Nanobody variants against an Activator of Hsp90 ATPase 1 family protein from Nitrospina

A tryptophan on a beta strand marks the site considered here on an Activator of Hsp90 ATPase 1 family protein from Nitrospina. The site also takes in other strand residues, part of a helix and several loops. The binder is a nanobody (VHH) that meets this surface with its three CDR loops and part of its framework.

The target sequence, which may be one domain of the protein, is: MLTEENLVLTRTEPSGNGSIQFVYRIGNLGVTAVNFPTEDITQLEWTVDVVKFQDGETLRYELYHDTDLAKTTLKFRNDKAVNEFLEKAFAHLNEIHSKQEQKG

The starting nanobody is: EVQLVESGGGVVQPGGSLRLSCAASGFTYEINYMYWYRQAAGIERELIASITSGLRTNYVDSVKGRFTISRDNSENTMYLQMNSLRAEDTGLYYCTAIVVYARRGLPRRHYYWGQGTLVTVSS

Numbering is sequential along each chain and follows no antibody scheme. Structures and outcomes alike are computed, so each ranking rests on a prediction and not on an assay. Each candidate is made from, and compared with, the best design so far, called the reference.

In the starting design, CDR3 lies across target Phe22, Trp46 and the helix bearing Asp79, Asn83 and Leu86. CDR1 reaches target Gly18, Pro37 and Leu44, while CDR2 meets the target loop around Asn17.

P107L, in CDR3, scores above the starting design. The proline rests against target Phe22, Trp46 and Leu86, with a hydrogen bond from its backbone to Asn83. Leucine keeps all of these and also reaches target Tyr24 and Val82. Its longer, branched side chain probably fills this hydrophobic pocket between strands and helix more completely. This candidate becomes the reference.

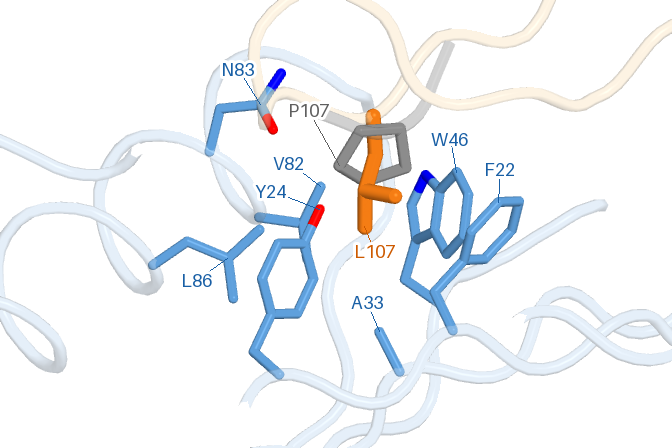
P107L is shown with the old side chain in gray, the new one in orange, and target residues including Phe22, Tyr24, Trp46 and Val82 in blue. Only one of the repeated predictions is pictured each time, with dashes for its possible hydrogen bonds; the description keeps to bonds found in a majority of the models.

R109Y, two residues along CDR3, scores level with the reference. Arginine lies against target Leu44 and hydrogen bonds to the backbones of Leu44 and Arg77. Tyrosine exchanges those bonds for contact with target Trp46 and Asp79, keeping the bond from its own backbone to Asp79, and binder Tyr111 gains a bond to the backbone of target Thr42. Gains and losses seem to balance, and the mutation is not kept.

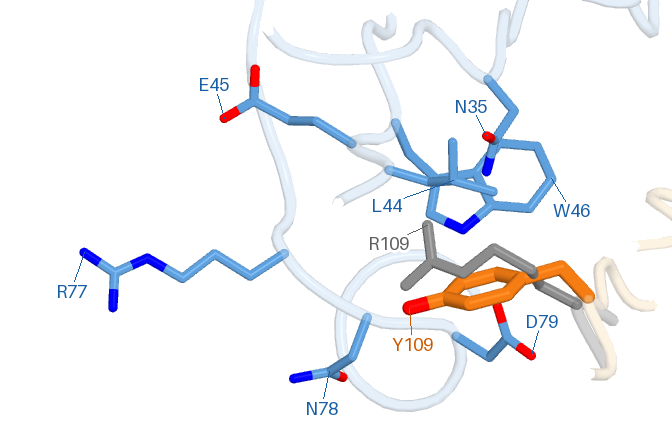
R109Y is shown with target Leu44, Trp46, Arg77 and Asp79.

L107W comes out far behind in the prediction. Leucine touches five nonpolar or aromatic target side chains, whereas the tryptophan candidate cannot be placed reliably, so its contacts are unknown. The double ring may be too large for the pocket.

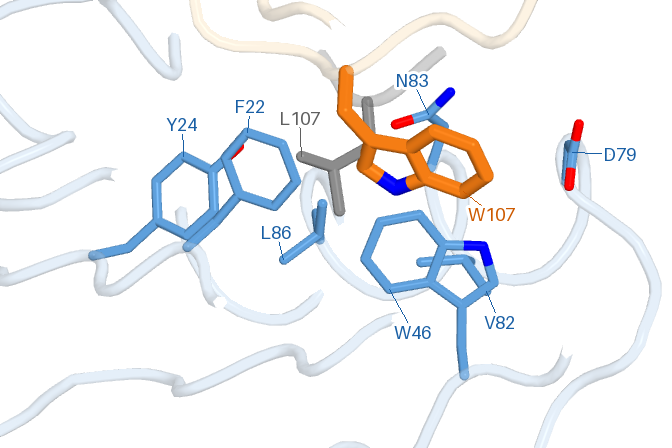
L107W is shown among target Phe22, Tyr24, Trp46, Val82 and Leu86.

With G105I, also in CDR3, predicted affinity is much lower. The glycine backbone hydrogen bonds to target Tyr24. Isoleucine loses that bond and touches target Leu2 and Phe90 instead. Glycine allows close approaches and backbone angles that a branched residue resists, and the loop may need that freedom here.

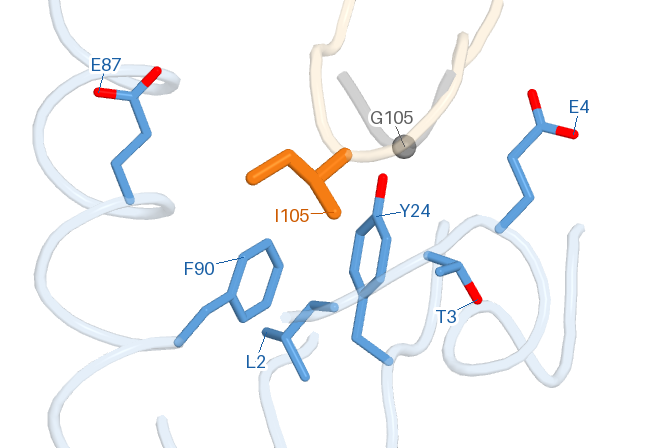
G105I is shown with target Leu2, Tyr24 and Phe90.

Y35I, in CDR1, leaves predicted affinity essentially unchanged. Tyrosine contacts target Ile41 and hydrogen bonds to the backbone of Thr38, while isoleucine only grazes Ile41. Elsewhere, binder Tyr33 picks up target Ile41 and binder Tyr111 bonds to the backbone of target Thr42, which may compensate. The reference retains Tyr35.

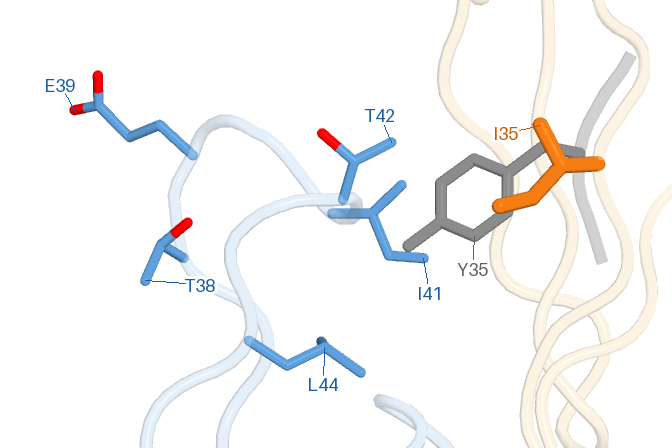
Y35I is shown beside target Thr38, Ile41 and Thr42.

L107T scores far below the reference. No dependable arrangement of the complex emerges to compare with the leucine's contacts. Threonine is shorter and carries a hydroxyl, so it plausibly underfills the space by target Phe22 and Trp46 while bringing a polar group into it.

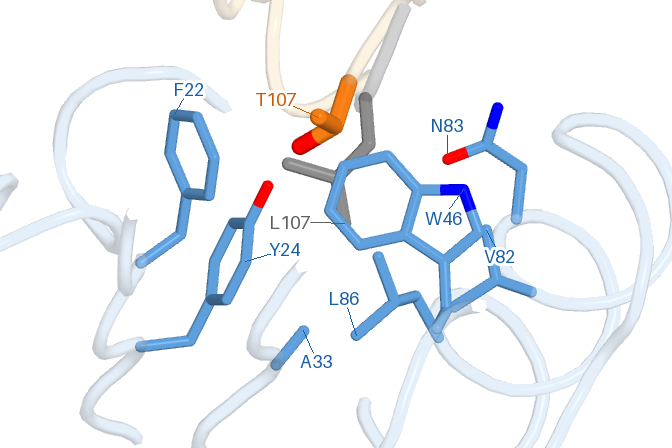
L107T is laid onto the earlier design's pose, with target Phe22, Trp46, Val82 and Leu86.

For L107H, predicted affinity is also much lower. The position of this candidate on the target is uncertain, so any explanation rests on chemistry alone. A flat, polar imidazole is probably a poor substitute for leucine among the target's aromatic and aliphatic side chains.

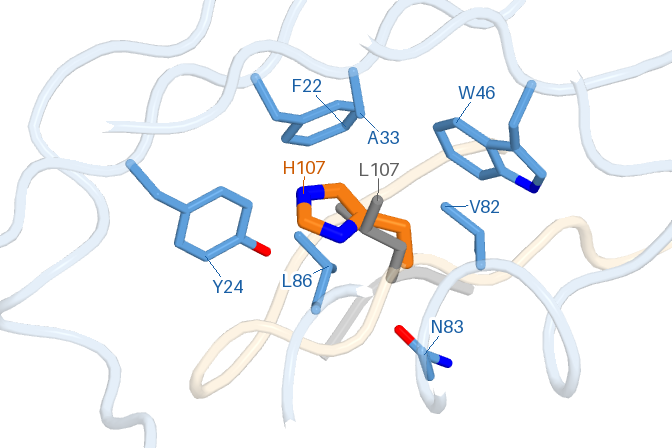
L107H is overlaid on the earlier design's pose, with target Phe22, Tyr24, Trp46 and Leu86.

R109L comes out about even with the reference. Leucine sits against target Leu44 and Asp79 and keeps the backbone bond to Asp79, but cannot make the arginine's side-chain hydrogen bonds. Binder Leu47 gains contact with target Ile41, binder Tyr33 leaves target Gly18, and binder Thr52 shifts its bond from the backbone of target Gly16 to that of Asn17. The positive charge appears dispensable, though the reference stays as it is.

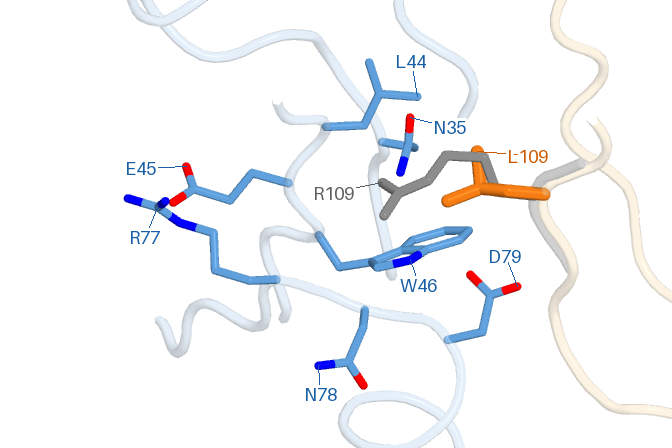
R109L is shown with target Leu44, Arg77 and Asp79.

R109P scores below the reference. Proline touches target Asp79 but loses the backbone hydrogen bond to it that arginine, tyrosine and leucine all make. Proline has no amide hydrogen to donate, which is a likely cause, although its rigid ring may also reshape the loop. Among other shifts, target Ile20 loses contact with binder Val100 and meets binder Asn32 instead.

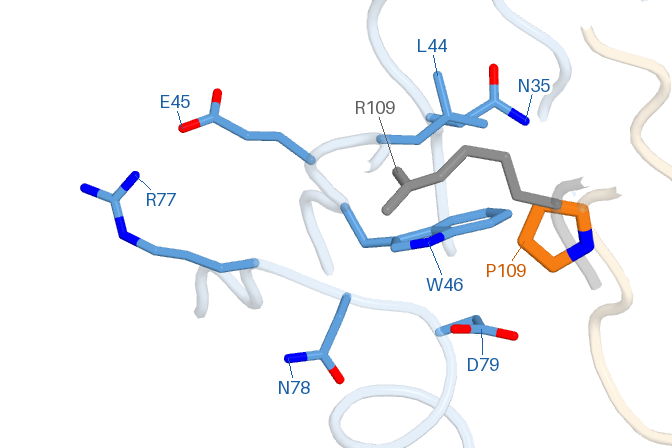
R109P is shown with target Asn35, Leu44 and Asp79.

V100H, in CDR3, comes out behind in the prediction. Valine lies on the target strands against Ile20, Phe22, Asn35 and Trp46. Histidine keeps those neighbors and adds a hydrogen bond to Asn35, but binder Tyr33 loses target Gly18 and binder Arg109 loses its bond to target Leu44. The larger, more polar ring may suit this mostly hydrophobic patch less well and displace nearby binder residues.

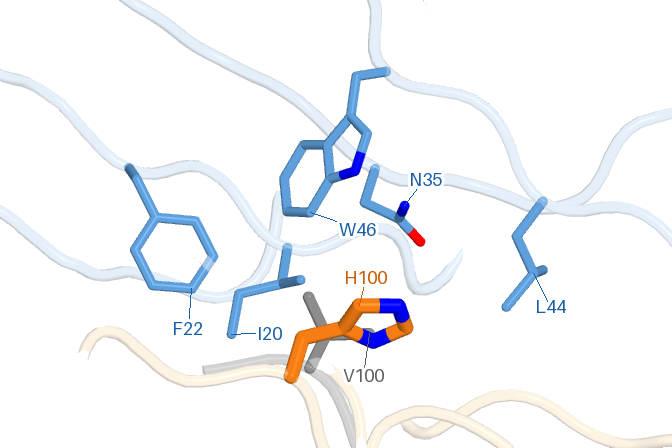
V100H is shown against target Ile20, Phe22, Asn35 and Trp46.

A102F, nearby in CDR3, lowers predicted affinity. Alanine touches only target Phe22, whereas phenylalanine also reaches Leu2, Thr3, Glu4, Leu7 and Tyr24. However, target Tyr24 loses both its hydrogen bond with binder Gly105 and its contact with binder Leu107, and binder Thr52 loses its bond to target Gly16. The ring seems to gain its contacts at the expense of more useful ones.

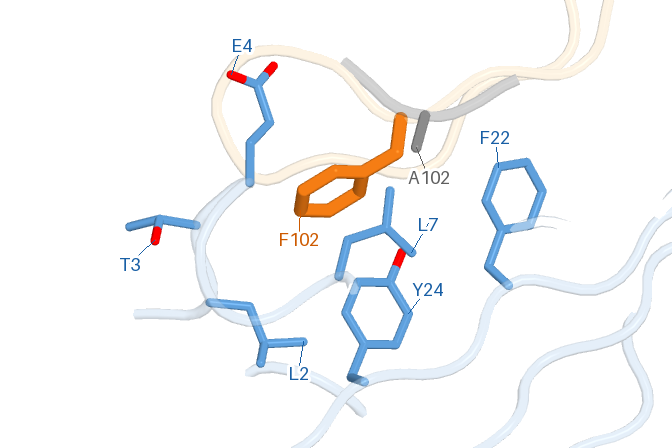
A102F is shown with target Leu2, Leu7, Phe22 and Tyr24.

The CDR3 mutation R108L scores below the reference. Arginine only brushes target Trp46, Asp79 and Asn83, and leucine is similarly marginal at Trp46 and Asp79. Binder Tyr33 loses a hydrogen bond to the backbone of target Gly18, but the contacts do not clearly explain the result.

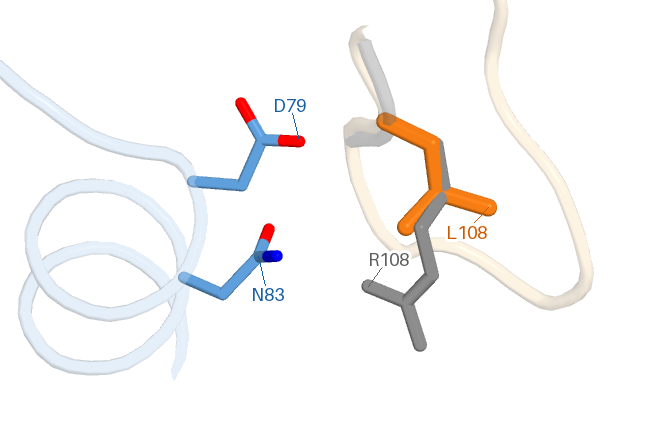
R108L is shown near target Asp79 and Asn83.

R109T comes out ahead in the prediction. Threonine gives up the arginine's bonds to the backbones of target Leu44 and Arg77, and its hydroxyl instead bonds to the side chains of target Asn35 and Asp79. The bond from its backbone to Asp79 persists, and binder framework residue Leu47 gains contact with target Ile41. That framework contact also appears with R109L without benefit, so the new hydrogen bonds are the likelier cause. The reference now carries P107L and R109T.

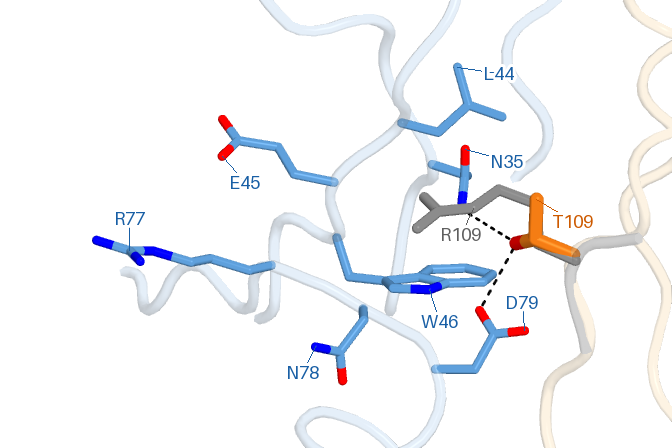
R109T is shown with target Asn35, Leu44, Arg77 and Asp79.

With Y111V, toward the end of CDR3, predicted affinity is lower than for the new reference. Tyrosine here hydrogen bonds to the backbone of target Leu44, while valine makes only glancing contact with Ile41. CDR1 also rearranges: binder Asn32 and Tyr33 lose contacts with target Gly18 and Ser19, and Tyr33 bonds to target Asn35. The cost could be local or could come from this wider shift.

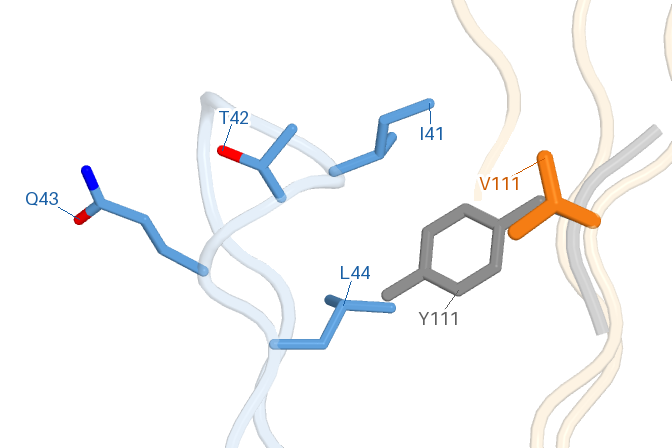
Y111V is shown beside target Ile41, Thr42, Gln43 and Leu44.

L107R falls far behind the reference in the prediction. Leucine occupies the pocket lined by target Phe22, Tyr24, Trp46, Val82 and Leu86, but the arginine candidate yields no trustworthy placement. Burying a long, charged side chain there would be expected to be costly.

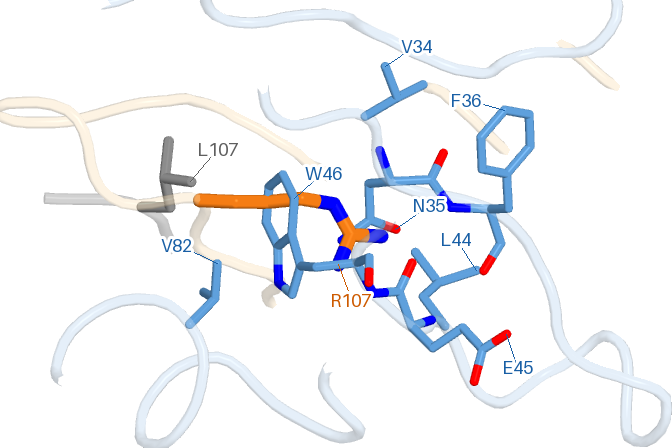
L107R is laid onto the earlier design's pose, with target Asn35, Leu44, Trp46 and Val82.

Y111H scores about the same as the reference. Histidine loses the bond to the backbone of target Leu44 and makes no consistent contact of its own, while binder Asn58 gains contact with target Ile41. Losing that bond is therefore unlikely to explain the valine result alone, and a ring at this position may help hold the surrounding interface in place. Tyr111 is retained.

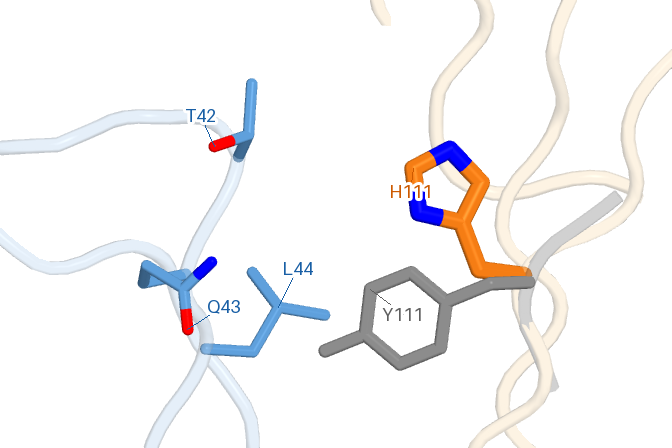
Y111H is shown beside target Thr42, Gln43 and Leu44.

The best design overall carries P107L and R109T. It scores far above the start, and its interface is predicted with confidence.

Its sequence is: EVQLVESGGGVVQPGGSLRLSCAASGFTYEINYMYWYRQAAGIERELIASITSGLRTNYVDSVKGRFTISRDNSENTMYLQMNSLRAEDTGLYYCTAIVVYARRGLLRTHYYWGQGTLVTVSS

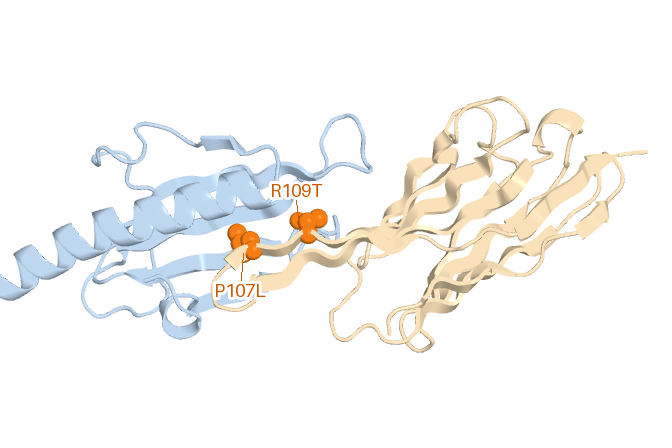
The whole final complex is shown with the target in pale blue, the binder in pale orange, and the side chains that differ from the start as orange spheres.

Against this target, the predictions favor a binder whose CDR3 places a medium-sized aliphatic side chain in the pocket formed by target Phe22, Tyr24, Trp46, Val82 and Leu86. Leucine is the best residue tried at binder position 107, ahead of proline, while tryptophan, threonine, histidine and arginine are strongly disfavored. At binder position 109, the predictions favor a backbone able to bond to target Asp79 and a small hydroxyl side chain that reaches both Asn35 and Asp79. Arginine, tyrosine and leucine are tolerated there, but proline is best avoided.

Around these positions, the predictions favor keeping binder Val100, Ala102 and especially Gly105 small, since the larger residue tried at each scores lower despite making new contacts. Arginine is preferred to leucine at binder position 108 for unclear reasons, and tyrosine or histidine to valine at 111, whereas position 35 accepts either tyrosine or isoleucine. Binder Tyr33, Thr52 and Arg56, with framework residues Tyr37 and Leu47, complete the modelled interface along the target loops, although no candidate tests them directly.